The starting design was an antibody Fv that sat against a bacterial peptidyl-prolyl cis-trans isomerase, with CDR-H3 reaching the target's strands and the other contacting CDRs resting on its loops.

Target: MNEATSSTQPPTANSSRKFDKFPGVLPLDQLRNRTALIKTNKGGISIEFFGSEAPKAVSNFIFLAKNGFYDGLTFHRREEGFVIQGGDPAGNGSGGPGYQFEDEPVTRNYDRGIVAMANAGSNTNGSQFFIMLADNSTLPKNYTIFGKVTSGMNVVDQIKVGDKMEKISIN

Starting design: VH: QITLKESGPTLVKPTQTLTLTCTVSGFSLTSYRINWIRQPPGKALEWLGVIWNDDNKYYNAAFMSRLTITKDNSKNQVVLTMNNMDPVDTATYYCARQLPYAPGHDDFYWGQGTLVTVSS VL: DIQMTQSPSSLSASVGDRVTITCKASQDIRAFLAWYQQKPGKAPKLLIYDAQLRRTGVPDRFSGSGYGTDFTFTISSLQPEDIATYFCQQQYSYPYTFGQGTKLEIK

Folding the sequences together gives this model.
């Protein structure tokens, strides 16, 4: 019989974008000097991780990136002069990876290029993150900072709602 | 236009079960949390519970034994059920929308409320 | 549960005055705190979230500050339309809890 698939949903990583629990914290020597390259449809964004300051958030981002979790996800929110936000498998601000994990102390200011976890209240970190477009001294320290952009702020400045993260490479 | 409207009985007798419906428009229940909050006349607001966009529910322990929150995403409705009503439960009942992941975003949007009086 | 203690319970001030209301949490809530305005017979209206960020459309005369346990809400120059009850809410952990409110009146 002709079994051309009639499924409207491809058998891709999107159908497996849930995990049971937070994957755990990598040893500090595996967090130190680690970087990411986010390849977007507008160009590349390079991020330096703050592995000693936010080991849980950095471990989480590395885990999700290496499992292809962010591949094809969008930046679903842009607020001019403030942030771009992405990493939601639902694409609208409502979703996450199937688990939540604890906040970590915020020891830096929210300066332009800072990368931080979005949350929905205390200890609700999942997969969503934001990148600061400008320095902001009024944003309270509710959001775990886990990295900063080291190159590609020109790309960040061009990101519009719906732009995609094609691939995240961990170095 | 975002709206939330609480509907149901305005008078309930002691021991009866209250059922209130929050009907929403202008947004999807699959993307937002809906909280139930009440305000007894002249008193502070009391948070009752929440249903998340993924159907997880959390209740205030003070009401947990007699409170149920359910929703129907296709009907844009969230339903509060509260058993064994007592005159002290007389209050204005509100539903309120909350966006889960929105740092620096103006997130709490309230309905108009409905007064429920519990008396013989 | 996290108790929110608000002061004063009522306040009388003249148009143009600077008004300050405080809210104290019984434990560290970081900056997961909101301020509301409620007029008689109306639903609460969110003014300030994350302790110090103004909601879109809220006038600049309204501000908030604080981190941890001690929070302040300020109206820099009181206007006649600001007559209302004001209260804080912690959004740090369930159950969300509210201050008892401050009734603001014009002299």
């Amino acid at each position: 019989m002709n079994e051309a698939t009639s499924s409207t949903q491809p058998p891709t990583a999107n159908s497996s974008r849930k995990f049971d629990k937070f994957p755990g914290v990598l040893p500090l020597d595996q967090l130190r000097n680690r970087t990411a390259l986010i390849k977007t449809n507008k160009g590349g964004i390079s991020i330096e991780f703050f592995g000693s300051e936010a080991p849980k958030a950095v471990s989480n981002f590395i885990f999700l990136a290496k499992n292809g979790f962010y591949d094809g996800l969008t930046f679903h929110r842009r607020e001019e002069g403030f942030v771009i936000q992405g990493g939601d498998p639902a694409g609208n601000g409502s979703g996450g990876p199937g688990y939540q994990f604890e906040d970590e102390p915020v020891t830096r200011n929210y300066d332009r290029g800072i990368v931080a976890m979005a949350n929905a209240g205390s200890n609700t970190n999942g997969s969503q993150f934001f990148i600061m477009l400008a320095d902001n001294s009024t944003l309270p320290k509710n959001y775990t900072i886990f990295g900063k952009v080291t190159s590609g702020m020109n790309v960040v400045d061009q990101i519009k709602v719906g732009d995609k993260m094609e691939k995240i490479s961990i170095n | 236009q975002i709206t939330l409207k609480e509907s149901g009985p305005t008078l309930v007798k002691p021991t009866q079960t209250l059922t209130l419906t929050c009907t929403v428009s202008g947004f999807s229940l699959t993307s937002y949390r809906i909280n139930w909050i009440r305000q007894p006349p002249g008193k502070a607001l009391e948070w009752l519970g929440v249903i998340w966009n993924d159907d997880n529910k959390y209740y205030n322990a003070a009401f947990m034994s007699r409170l149920t929150i359910t929703k129907d995403n296709s009907k844009n409705q969230v339903v509060l059920t509260m058993n064994n009503m007592d005159p002290v439960d007389t209050a204005t009942y509100y539903c309120a929308r909350q966006l889960p992941y929105a740092p620096g975003h103006d997130d709490f949007y309230w309905g108009q409320g409905t007064l429920v009086t519990v008396s013989s | 549960d996290i108790q929110m203690t608000q002061s004063p319970s009522s306040l009388s001030a003249s148009v143009g005055d600077r008004v300050t209301i405080t809210c104290k949490a019984s434990q560290d809530i970081r900056a997961f705190l909101a301020w509301y305005q409620q007029k008689p017979g109306k639903a609460p209206k969110l003014l300030i979230y994350d302790a110090q960020l103004r909601r879109t459309g809220v006038p600049d005369r309204f501000s908030g500050s604080g981190y941890g346990t001690d929070f302040t809400f300020t109206i820099s120059s009181l206007q006649p339309e600001d007559i209302a009850t004001y209260f804080c809410q912690q959004q740090y952990s369930y159950p969300y809890t509210f201050g008892q409110g401050t009734k603001l009146e014009i002299k």

Structures and binding changes alike were predicted by a model, with nothing measured at the bench. Numbering runs sequentially along each chain, and residues not marked heavy or light are the target's. Each round modified the incumbent, the best design so far, and only improvements were carried forward.

Round 1 was heavy P103K + light D50N. The proline had packed against A118, F130 and Y143, and the aspartate had hydrogen-bonded to Y143. By the model's reckoning, the variant was a far weaker binder than the incumbent. No reliable pose emerged, but a charged lysine plausibly suited that largely nonpolar patch poorly.

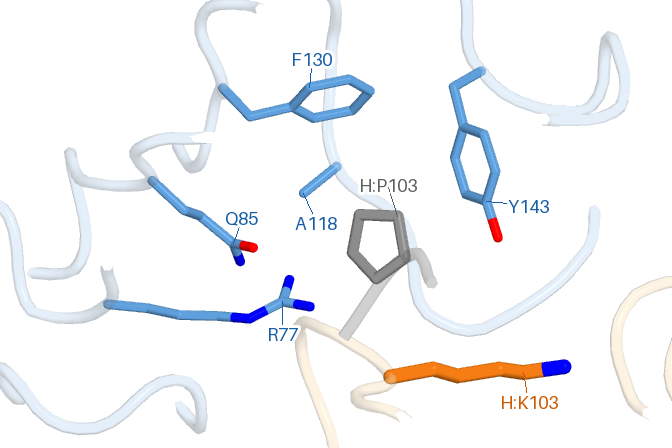
Heavy P103K laid onto the earlier pose near R77, F130 and Y143, with the old side chain gray, the new one orange and target residues blue. These views use one predicted model apiece and draw its polar contacts as dashes; some don't hold up in repeat predictions, and the text doesn't count them.

Round 2 was heavy S31L + heavy N53Q + light F32N. The serine had hydrogen-bonded to N92 and the asparagine to the S94 backbone, while the phenylalanine had covered G121, S122 and N142. The change was predicted to hurt binding. Its contacts were uncertain; lost hydrogen bonds or lost ring packing could have been responsible.

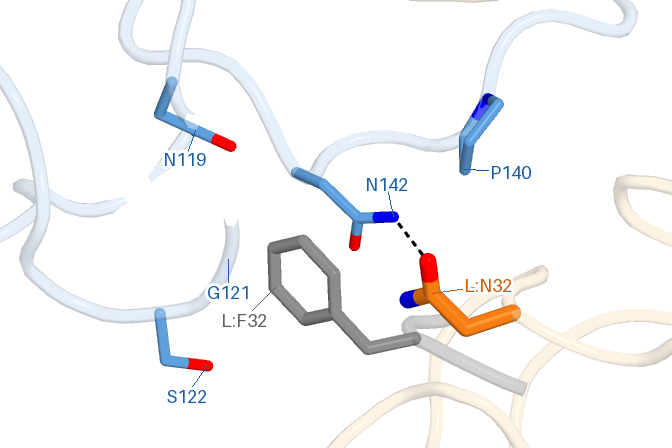
Light F32N near G121, S122 and N142.

Round 3, heavy P103D + heavy H105Y, replaced two residues that touched R77. The modelled interaction lost much strength against the incumbent and had no dependable geometry. Opposite charges at heavy 103 had now fared alike, suggesting a preference for nonpolar packing, though neither was tested alone.

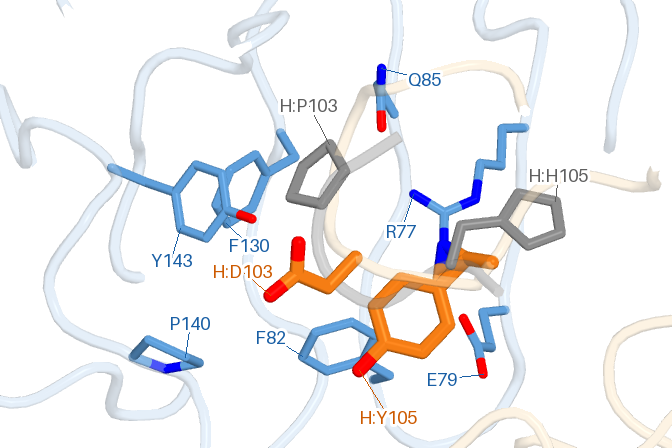
Heavy P103D + heavy H105Y near R77, F130 and Y143.

Round 4 was heavy S31I + light A31V. The serine had bonded to N92, and the alanine had rested on P140, its backbone bonded to N142. Affinity was expected to decrease sharply. The model could not place this variant confidently, but branched side chains may have crowded the target's loops.

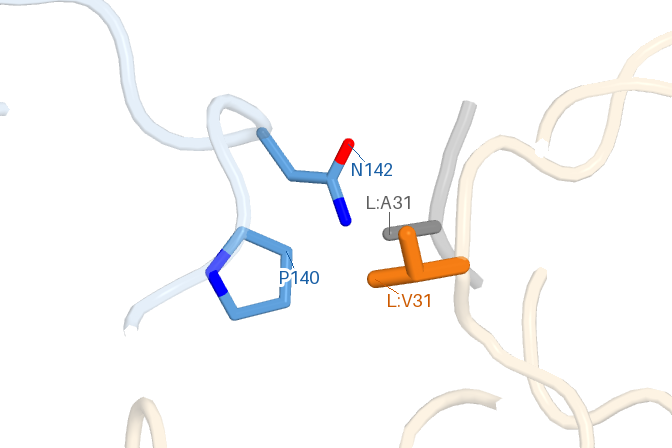
Light A31V beside P140 and N142.

Round 5 was heavy R33A + heavy D106E + light Q52N. The arginine and glutamine had hydrogen-bonded to the backbones of A120 and T138 respectively; the aspartate had no steady contact. Relative to the incumbent, the substitutions lowered predicted affinity. The pose was unresolved, though the two shortened side chains may have fallen short of their partners.

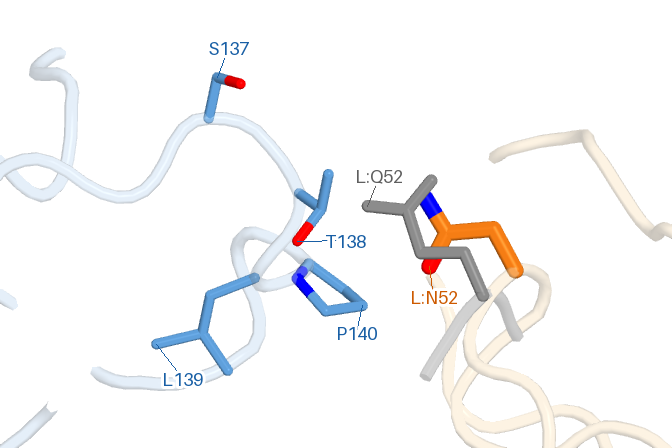
Light Q52N near T138 and P140.

Round 6, light F32T + light Q52I, replaced the ring over G121, S122 and N142 and the amide bonded to T138. The model rated the variant a weaker binder than the incumbent. It gave no trustworthy contacts, but threonine offers less packing surface, and isoleucine's side chain cannot hydrogen-bond.

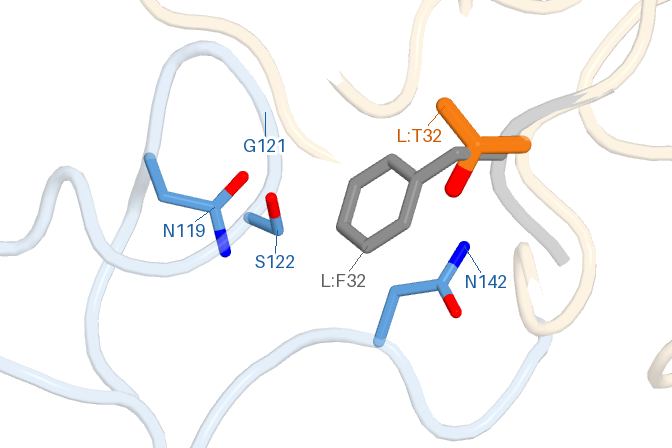
Light F32T near G121, S122 and N142.

Round 7, heavy T30Y + light F32T, changed the same ring and a threonine that only grazed S94. The pair hurt computed binding and left the pose in doubt. Three weaker variants now shared the loss of light F32, hinting that its ring mattered.

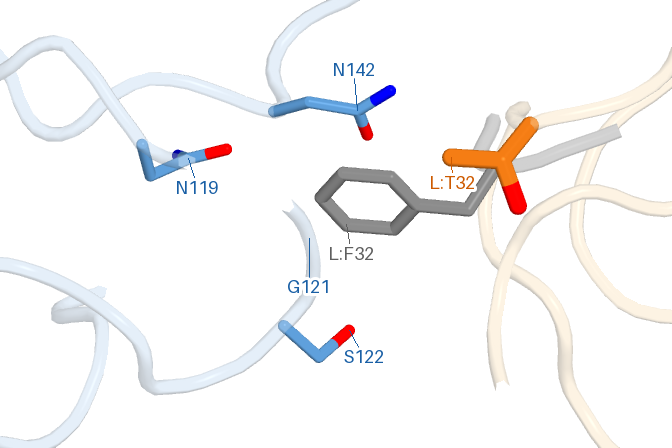
Light F32T with N119, G121, S122 and N142.

Round 8 was heavy Y101F + light R30K. The tyrosine had nestled among G93, S94, N119, A120 and Q128, hydrogen-bonding to Q100 and the T124 backbone; the arginine had formed a salt bridge with D103. The predicted interaction gained strength, making this the incumbent. Phenylalanine gave up those two hydrogen bonds but added packing on A118 and a backbone bond to N119, which perhaps compensated. Lysine kept the salt bridge, while light F32 lost its packing on S122.

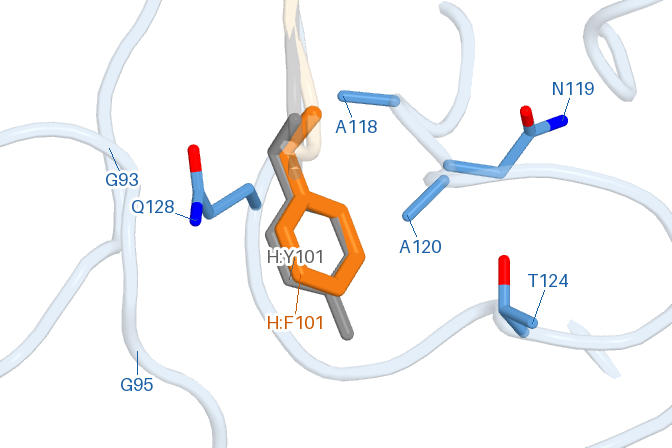
Heavy Y101F among A118, N119, A120 and Q128.

Round 9 was light K30I + light S93G. The lysine had paired with D103, and the serine had just brushed S122. Expected affinity dropped steeply. No pose was secure, but the lost charge pairing was a likely cause, and glycine may also have loosened CDR-L3.

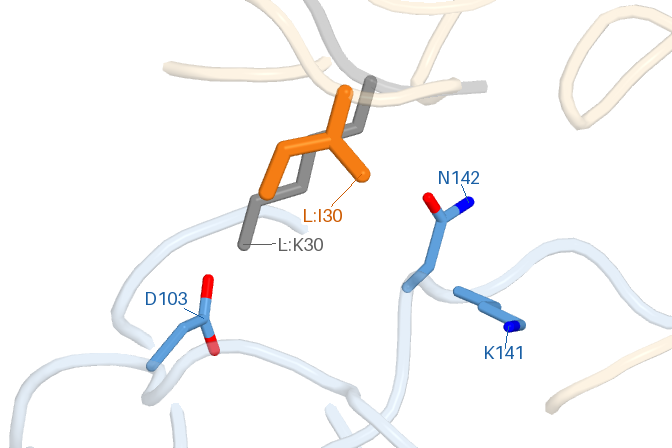
Light K30I near D103, K141 and N142.

Round 10, heavy F101R + light Y92F, replaced one ring packed against A118, N119, A120 and Q128 and another against S122. Predicted affinity fell far below the incumbent's. The new contacts could not be established, though burying arginine's charge in a ring's place seemed the likelier cost.

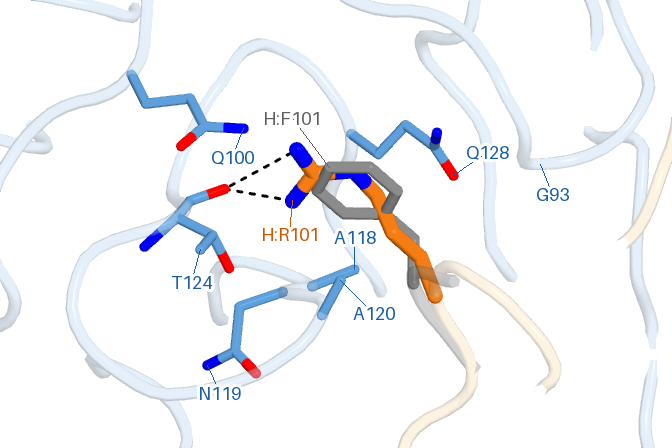
Heavy F101R near Q100, A118, N119 and Q128.

Round 11 was heavy S31I + heavy F101I + light D50Y, replacing the serine bonded to N92, the ring beside A118 and the aspartate bonded to Y143. The model judged this a far weaker binder than the incumbent and settled on no pose. Lost hydrogen bonds, poorer packing or crowding near P140 could each have contributed.

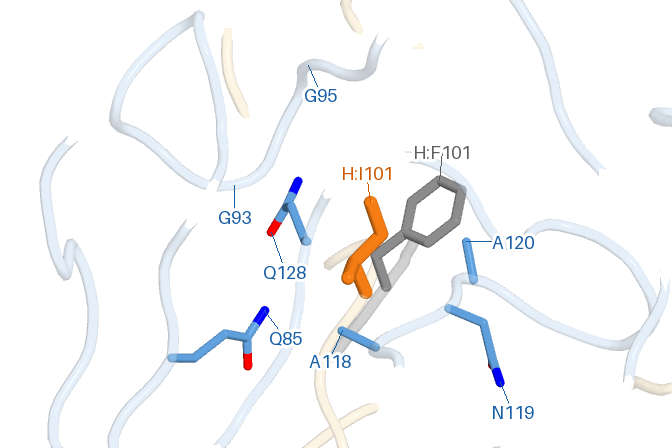
Heavy F101I near A118, N119 and Q128.

Round 12 was heavy N53P + heavy L99A + heavy F101Y. The asparagine had hydrogen-bonded to S94, the leucine had scarcely reached N92, and the phenylalanine had packed around N119. The change greatly helped predicted binding, and the variant became the incumbent. Proline lay against S94, alanine made no steady contact, and tyrosine regained Q100. Heavy W52 gained packing on A120 and heavy H105 on R77, while heavy P103 lost A118. Since the opposite swap at heavy 101 had also accompanied a gain, loop reshaping by proline or alanine was a plausible explanation.

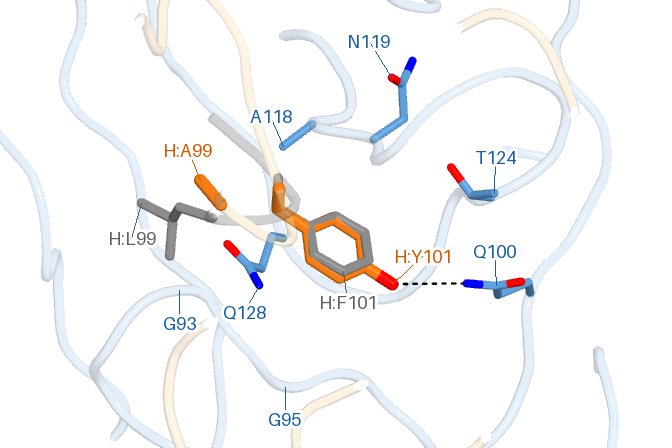
Heavy F101Y + heavy L99A with Q100, A118, N119 and Q128.

Round 13 was heavy Y101F + heavy A102P + light D50R. The old residues had hydrogen-bonded to Q100, the N119 backbone and Y143 respectively. The computed interaction was far weaker than the incumbent's, with no convincing pose. Proline may have disrupted the backbone pairing, or arginine may have been too large beside P140.

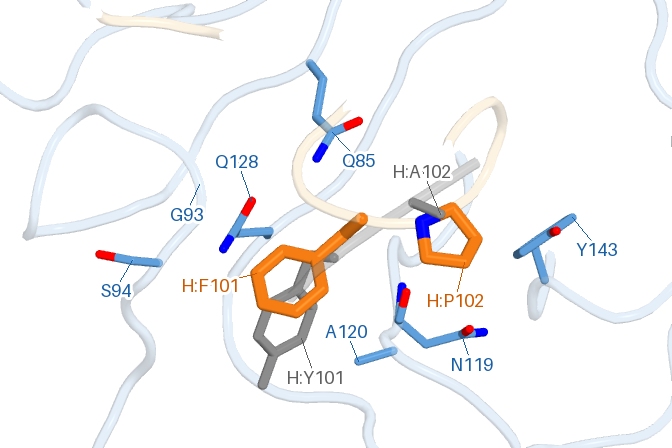
Heavy Y101F + heavy A102P near Q85, N119 and A120.

Round 14 was heavy S31I + heavy Y101V + light F32E, replacing the hydrogen-bond partners of N92 and Q100 and the ring on G121 and N142. Affinity was forecast to decrease greatly. Isoleucine packed against N92 without bonding to it, and valine kept the packing on A118, N119 and Q128 but lost Q100. Glutamate bonded to S122 but lay near the likewise negative D103. Repulsion and the missing hydrogen bonds probably outweighed the new contacts.

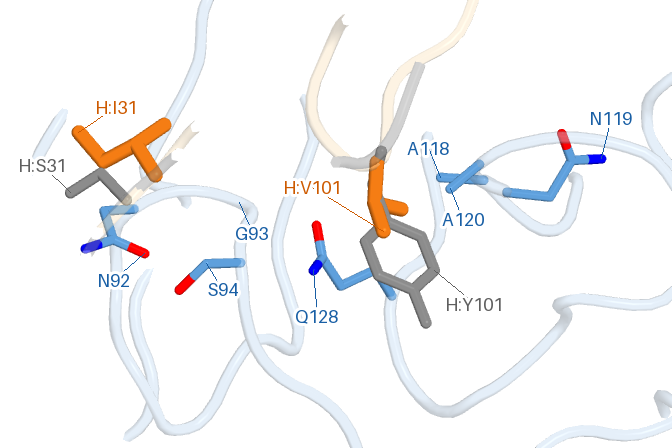
Heavy Y101V + heavy S31I near N92, A118, N119 and Q128.

Round 15 was heavy G104P + light K30R. The glycine had lightly touched R77, F82 and Y143, and the lysine had paired with D103. With the incumbent as baseline, the substitutions raised predicted affinity and were kept. Proline packed against F82, while arginine held the salt bridge and added packing on D103 and N142. Heavy H105 traded its R77 contact for a hydrogen bond to N119. Extra contact surface and a stiffer CDR-H3 may both have helped.

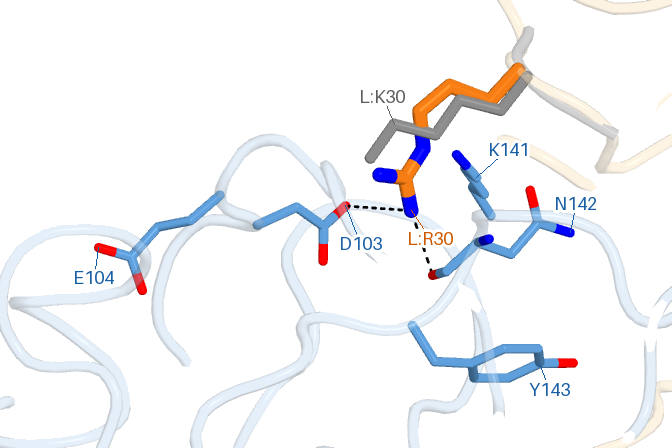
Light K30R near D103, K141 and N142.

The round 15 variant was the best overall, predicted to bind far better than the start. Its net changes were heavy N53P + heavy L99A + heavy G104P.

Final design: VH: QITLKESGPTLVKPTQTLTLTCTVSGFSLTSYRINWIRQPPGKALEWLGVIWPDDNKYYNAAFMSRLTITKDNSKNQVVLTMNNMDPVDTATYYCARQAPYAPPHDDFYWGQGTLVTVSS VL: DIQMTQSPSSLSASVGDRVTITCKASQDIRAFLAWYQQKPGKAPKLLIYDAQLRRTGVPDRFSGSGYGTDFTFTISSLQPEDIATYFCQQQYSYPYTFGQGTKLEIK

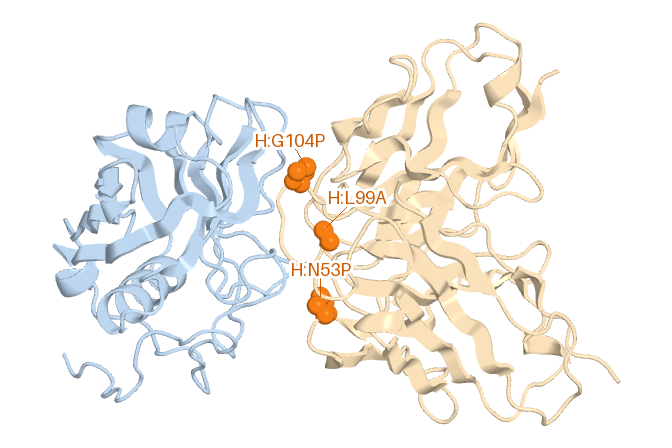
The final complex, with the target pale blue, the binder pale orange and side chains that differ from the start as orange spheres.

No substitution was tested alone, so the preferences at each position remained inferences. The predictions favored an interface centered on CDR-H3: tyrosine or phenylalanine at heavy 101 against A118, N119 and Q128, and prolines at heavy 103 and 104 on the aromatic patch of F82, F130 and Y143. Around it they favored heavy P53 against S94, a small heavy A99, heavy S31 bonded to N92, a positive charge at light 30 for D103, a small light A31, a ring at light 32, and light D50 bonded to Y143. They disfavored variants with charge at heavy 101 or 103, branched aliphatic residues at heavy 31 or 101, bulk at light 50, or an acid near the target's D103.